# Minibinder variants against a Halanaeroarchaeum signal transduction protein

The target is a signal transduction protein from Halanaeroarchaeum, or possibly one domain of it.

Target sequence: MAQLTLRDVMTREFVGVSPSDTVVGAVRLIREEGGYNAVVLQGREPKGVLTAGDVLDALAAGEDVETRTVGDVMQTDAPSLSPDVDIGEAATTMLSTDSDVVLVNGDDGLLGIVTARELARYTWGRTNRSDQRPDELNEELGEQTATATEEYSTQSICEVCGSLSHDLVNVNGQLLCPDCREV

Starting binder sequence: SIARAIIEEAARVRRETGDAERIFEIVREGVLRGHLDLMDFLEAIQHIPMGPLRLQAVKVYKEARNN

The two are predicted to dock like this:
């Protein structure tokens, strides 16, 4: 039953803005950093999140984003979850709350964030039966069965030690966890 | 801690004068000397008004982290 947790997948280098910042200024910072959202902080305390959807909603409502503040537009109800929560539970929470971002809080404050976009990477192996990278292991005639026919969950069993792991690699036809493949 | 002192000095300058360039220099020096982790930095730059100086501070932090 080993599963990836938010600690394993969260982004620790997130963009921060404050509630008093203008929406336009915050958007410029977010896009300069290459992202689509920011954590809204007052001091060290997360007050909410600002997402691309929030900005689109403000524009659609006819709001003047040059004068409106982040505090006026932000979501204050973004989920806050423990780093020990598994990614499946986090995905369920995101769907049930219609949220694109989860704050990951520990005992001493904000540790990171997880986006729905980032979680999609970890559900991919379950539903994608093809090896998306042409495998160097397809040199044998028998490996044509490795295309699209094997479905991996976000958690599978290491064939050497029997541990559940989210990070299994096929080595010579065996699924190995990081410990068993020497990395 | 040194990080806390930097944050509090930035807050003091914001409160007493509002001198954004002075606040930027306080934060920039803290970044270049390696005194601010991400959360310390994010707290400190809240005292820089959003605009070119705030964006410049983020660039300074990003370059220092990459070196």
């Amino acid at each position: 039953m080993a599963q990836l947790t938010l600690r394993d997948v969260m982004t620790r280098e997130f963009v921060g803005v404050s509630p008093s910042d203008t929406v336009v200024g915050a958007v410029r910072l977010i896009r300069e950093e290459g992202g689509y959202n920011a954590v809204v902080l007052q001091g060290r305390e997360p007050k909410g999140v600002l997402t691309a959807g929030d900005v689109l909603d403000a524009l659609a409502a006819g709001e003047d984003v040059e004068t409106r503040t982040v505090g006026d537009v932000m979501q204050t109800d973004a989920p806050s979850l423990s780093p020990d929560v598994d990614i499946g539970e986090a995905a369920t929470t995101m769907l049930s709350t219609d949220s694109d971002v989860v704050l990951v809080n520990g005992d001493d404050g904000l540790l990171g964030i997880v986006t729905a976009r980032e979680l999609a990477r970890y559900t991919w192996g379950r539903t994608n039966r093809s090896d998306q990278r042409p495998d160097e292991l397809n040199e044998e005639l028998g490996e044509q069965t490795a295309t699209a026919t094997e479905e991996y969950s976000t958690q599978s069993i290491c064939e050497v030690c029997g541990s559940l792991s989210h990070d299994l690699v096929n080595v010579n036809g065996q699924l190995l966890c990081p410990d068993c493949r020497e990395v | 801690s040194i990080a806390r002192a930097i944050i509090e000095e930035a807050a003091r300058v914001r409160r007493e004068t509002g001198d954004a360039e002075r606040i930027f220099e306080i934060v920039r020096e803290g970044v270049l000397r390696g005194h601010l982790d991400l959360m310390d930095f994010l707290e400190a730059i809240q005292h820089i008004p959003m605009g070119p100086l705030r964006l410049q501070a983020v660039k300074v932090y990003k370059e220092a982290r990459n070196n």

All structures and outcomes here come from computational prediction, and real binding may differ.

## Variant 1

Problem: The starting binder is the first reference. What happens when its loop residue Met50 is mutated to Thr?

Solution: The variant is predicted to bind much more weakly. Met50 lies against the target's Asp21 and Gly25, whereas with Thr the complex cannot be modelled reliably. A short, branched side chain probably cannot reach the surface that methionine covers.

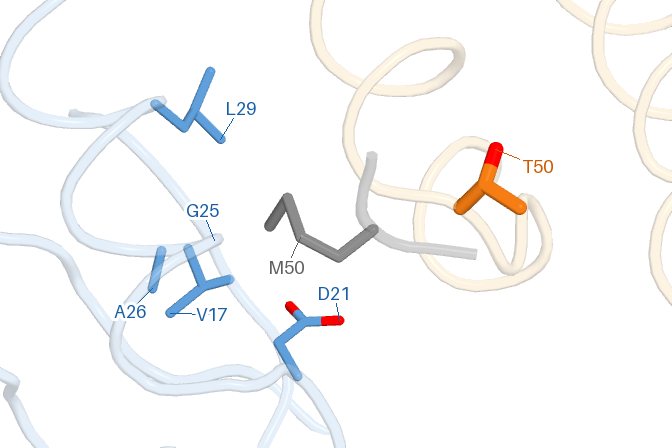
Met50 to Thr overlaid on the reference pose near target Asp21, Gly25 and Leu29, with the old side chain gray, the new one orange and target residues blue. Each close-up shows one of several predicted models, with close polar atoms joined by dashes; some don't hold up in repeat predictions, and the text doesn't count them.

## Variant 2

Problem: How does the binder respond to Glu43 to Asp in helix 3, together with Lys59 to Gln in helix 4?

Solution: Predicted binding is far weaker. In the reference, Glu43 forms a salt bridge with the target's Arg44, and Lys59 forms one with the target's Glu32. The variant has no dependable binding position. Shortening the acid or neutralizing the base could each be responsible.

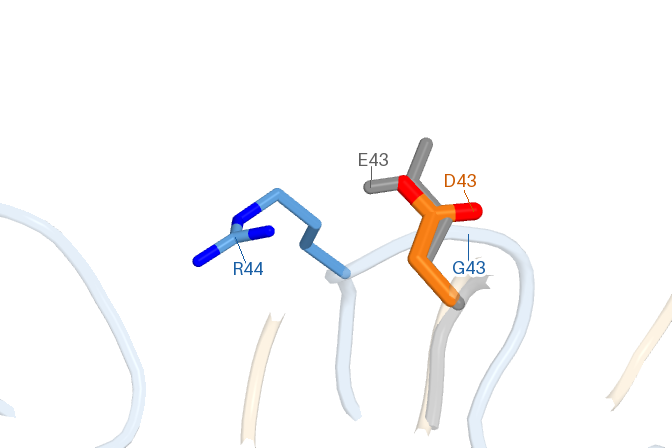
Glu43 to Asp overlaid on the reference pose, beside target Gly43 and Arg44.

## Variant 3

Problem: What follows from mutating Asp40 to Tyr in the binder's helix 3?

Solution: The binder is expected to bind much more weakly. Asp40 pairs with the target's positively charged Arg44, and with Tyr its placement becomes uncertain. The mutation removes a charge and adds a bulky ring, and either might disturb this site.

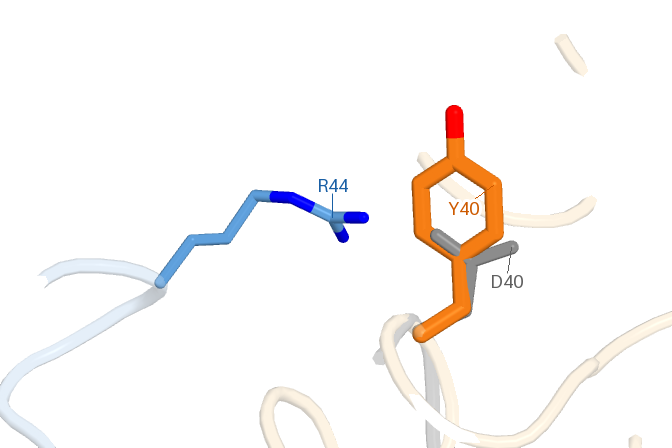
Asp40 to Tyr overlaid on the reference pose, beside target Arg44.

## Variant 4

Problem: What does Leu42 to Tyr, also in the binder's helix 3, do?

Solution: This variant is predicted to bind more tightly and becomes the reference. Leu42 rests on the target's Phe14, Gly16 and Leu41. Tyr trades Phe14 for Val15 and adds a hydrogen bond to the Gly16 backbone, while the binder's Met50 gains contact with target Leu29. Supplying a partner for that backbone plausibly helps.

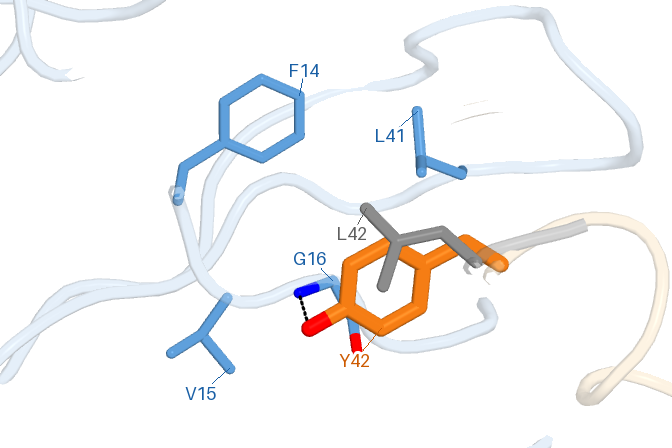
Leu42 to Tyr among target Phe14, Val15, Gly16 and Leu41.

## Variant 5

Problem: How does the binder fare with Asp40 to Ser?

Solution: Predicted binding is about the same, so the reference keeps Asp. A hydrogen bond to the target's Arg44 replaces the salt bridge. Negative charge appears dispensable here, which suggests that Tyr's bulk was the difficulty in variant 3.

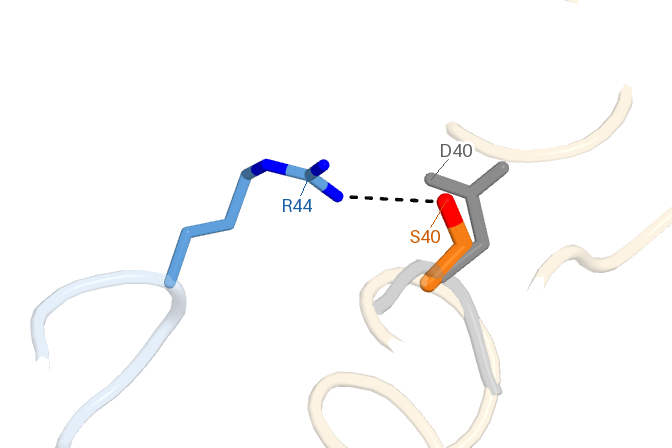
Asp40 to Ser beside target Arg44.

## Variant 6

Problem: What is the effect of Arg54 to Lys in the binder's helix 4?

Solution: The model predicts much weaker binding. Arg54 makes a salt bridge with the target's Asp21, but the Lys variant cannot be placed with confidence. Both residues are positive, so arginine's longer reach and broad, hydrogen-bonding guanidinium group probably matter.

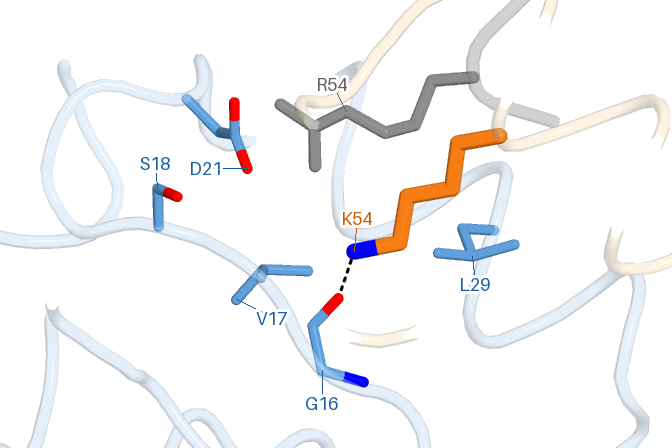
Arg54 to Lys overlaid on the reference pose, near target Ser18, Asp21 and Leu29.

## Variant 7

Problem: What happens with Glu43 to Lys in the binder's helix 3?

Solution: The variant is predicted to bind far more weakly. Glu43 touches the target's Gly43 and pairs with its Arg44, while Lys keeps only the Gly43 contact. The binder's Gln46 also loses its hydrogen bond to the Gly43 backbone. Repulsion between Lys and Arg44 is a likely cause, and a new salt bridge from the binder's Asp37 to Arg44 evidently does not compensate.

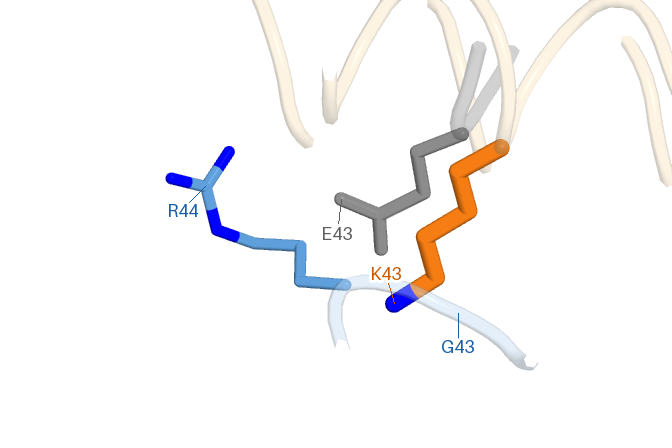
Glu43 to Lys beside target Gly43 and Arg44.

## Variant 8

Problem: How does Tyr42 to Phe affect the binder?

Solution: Expected binding weakens sharply. Phe still covers the target's Val15, Gly16 and Leu41 and also touches Phe14, but without a hydroxyl it loses the hydrogen bond to Gly16. Other contacts shift too, including the loss of binder Met50's contact with target Leu29. A ring this large seems to suit the site only if it can also engage the backbone.

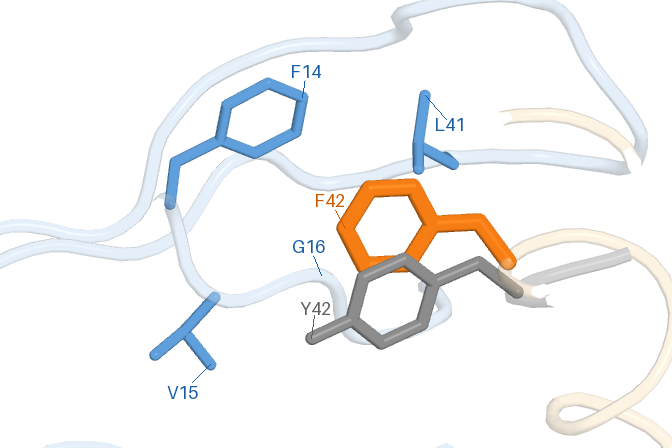
Tyr42 to Phe among target Phe14, Val15, Gly16 and Leu41.

## Variant 9

Problem: What does the binder's Arg54 to Trp mutation do?

Solution: Much weaker binding is predicted, and no trustworthy complex emerges. Trp is large but neutral, so it cannot reproduce the salt bridge to the target's Asp21. Size alone is apparently no substitute for arginine.

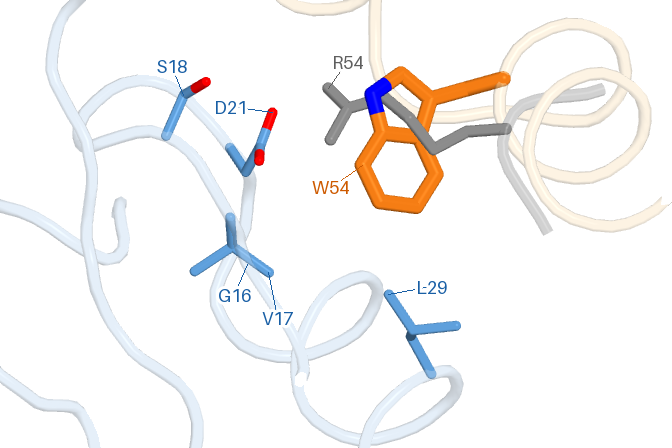
Arg54 to Trp overlaid on the reference pose, near target Ser18, Asp21 and Leu29.

## Variant 10

Problem: What results from combining Leu38 to Phe in the binder's helix 3 with Leu55 to Arg in helix 4?

Solution: The variant is predicted to bind more tightly, and both mutations enter the reference. Phe38 sits on the target's Glu13 and Phe14, as Leu did. Arg55 retains Leu's contact with target Leu29, extends to Arg28 and forms a salt bridge with Glu32. Its long aliphatic stem and charged tip suit a greasy patch bordered by an acid. The binder's Tyr61 also gains a hydrogen bond to target Glu13, while its Met39 leaves Phe14. Neither mutation is tested alone, so the credit cannot be divided.

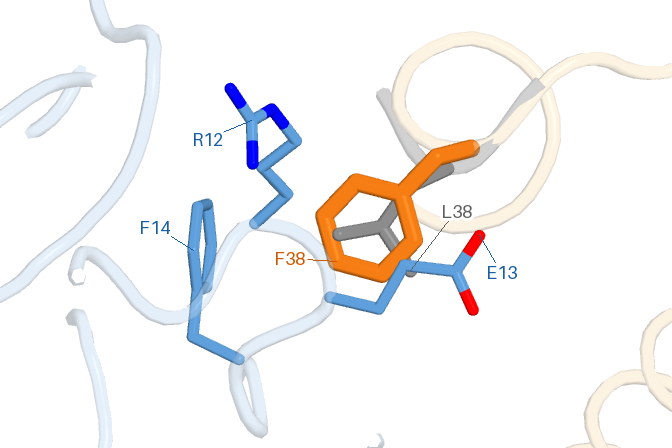
Leu38 to Phe beside target Arg12, Glu13 and Phe14.

## Variant 11

Problem: How does the binder respond to Gln46 to Met in helix 3?

Solution: Predicted binding is essentially unchanged, and Gln stays. Gln46 hydrogen-bonds to the backbone of the target's Gly43. Met instead lies along the target's Gly16, Val17, Ser18 and Leu41. The added packing may offset the lost hydrogen bond.

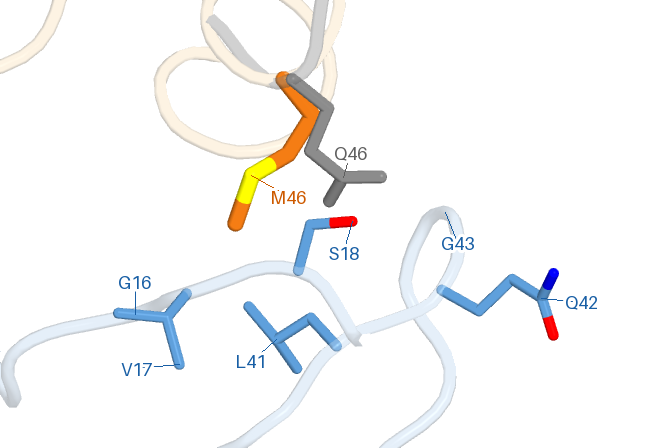
Gln46 to Met near target Gly16, Val17, Ser18, Leu41 and Gly43.

## Variant 12

Problem: What follows from Arg54 to Asp in the binder?

Solution: This variant is expected to bind far more weakly. The model cannot settle on a binding position, and an acid now occupies the site that paired with the target's Asp21. Repulsion may contribute, but the Lys and Trp results suggest that losing arginine is enough.

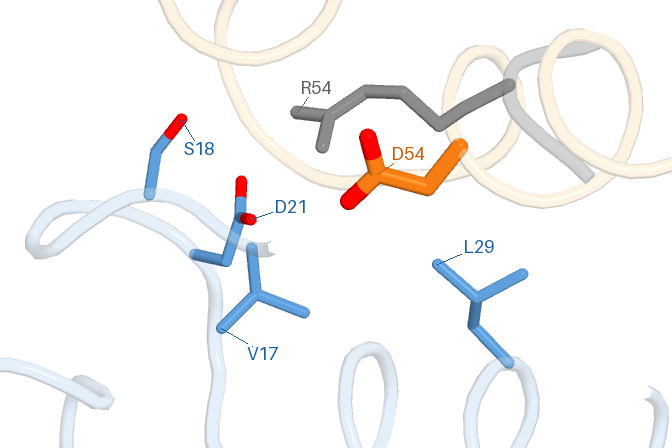
Arg54 to Asp overlaid on the reference pose, near target Ser18, Asp21 and Leu29.

## Variant 13

Problem: What happens when the binder carries Glu43 to Asp along with Val58 to Ser in helix 4?

Solution: Binding is predicted to be much weaker, with no reliable arrangement of the complex. Asp may be too short to pair with the target's Arg44 as Glu does. Ser removes the nonpolar side chain resting on the target's Leu29 and Glu33. Variant 2 shares Glu43 to Asp, making it a suspect, but neither variant isolates it.

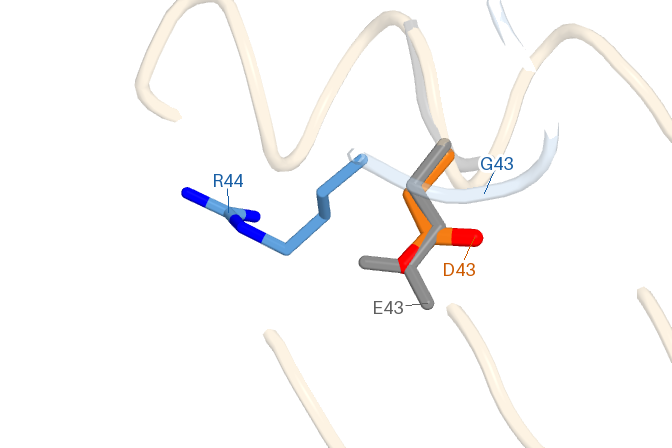
Glu43 to Asp overlaid on the current reference pose, beside target Gly43 and Arg44.

## Variant 14

Problem: What is the effect of Tyr42 to Gln in the binder?

Solution: Tighter binding is predicted, making this the new reference. Gln gives up Tyr's packing on the target's Val15 and Gly16 but keeps the Gly16 backbone hydrogen bond and the Leu41 contact. The binder's Gln46 now touches target Leu41 as well. A slim, flexible amide may satisfy the backbone with less crowding than a ring.

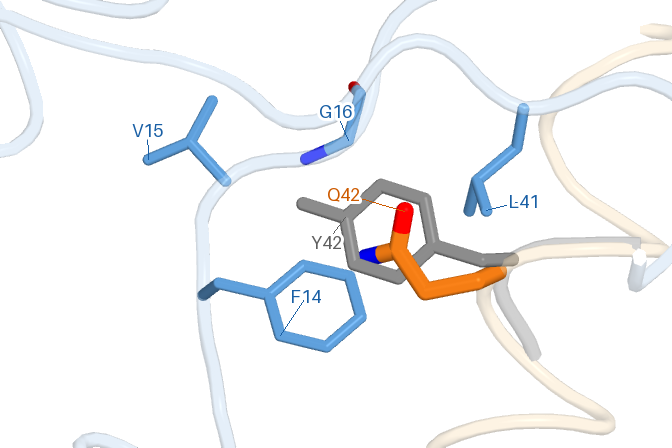
Tyr42 to Gln among target Phe14, Val15, Gly16 and Leu41.

## Variant 15

Problem: How does the binder fare with Tyr61 to Trp in helix 4?

Solution: Expected binding stays about level, so Tyr remains. Both rings lie against the target's Glu13 and hydrogen-bond to it. Elsewhere, the binder's Met39 backbone gains a hydrogen bond to target Arg44, while binder Gln42 loses its bond to target Gly16. These changes may roughly cancel.

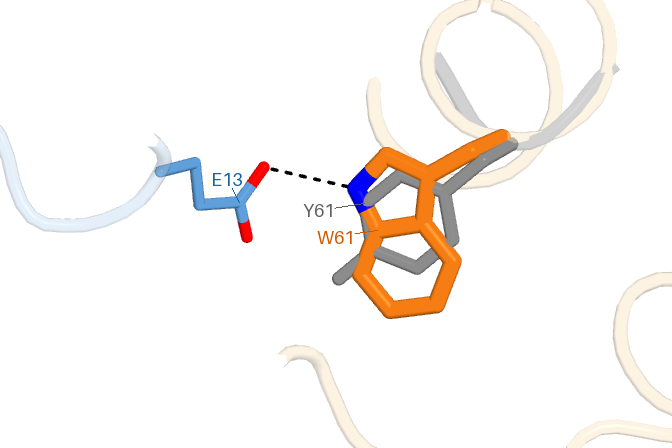
Tyr61 to Trp beside target Glu13.

## The final design

Variant 14 is the best overall and is predicted to bind much more tightly than the starting binder. It carries Leu38 to Phe, Leu42 to Gln and Leu55 to Arg.

Final binder sequence: SIARAIIEEAARVRRETGDAERIFEIVREGVLRGHLDFMDFQEAIQHIPMGPLRRQAVKVYKEARNN

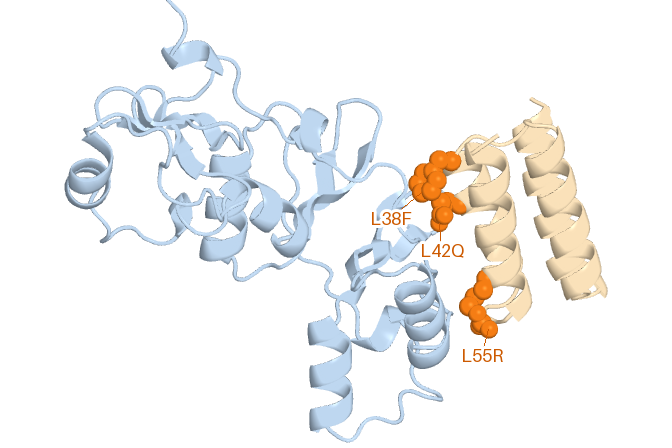
The final complex, with the target pale blue, the binder pale orange and side chains that differ from the start as orange spheres.

## What this target wants

The predictions favor charged and polar groups at specific binder positions, supported by nonpolar packing. Arg54 should face the target's Asp21, and Glu43 its Arg44. Met50 supplies a long nonpolar side chain over the target's Gly25 and Leu29. Binder position 42 favors a group able to hydrogen-bond to the target's Gly16 backbone, with Gln ahead of Tyr.

Binder Phe38, against target Glu13 and Phe14, and binder Arg55, spanning target Leu29 and Glu32, are favored as a pair. The binder's Val58 and Lys59 are prudent to keep, although neither is tested alone. There is latitude for Asp or Ser at binder position 40, Gln or Met at 46, and Tyr or Trp at 61.

In the binder, the predictions argue against replacing Arg54, even with Lys, and against Thr at 50, Tyr at 40, Phe at 42 and Lys or possibly Asp at 43.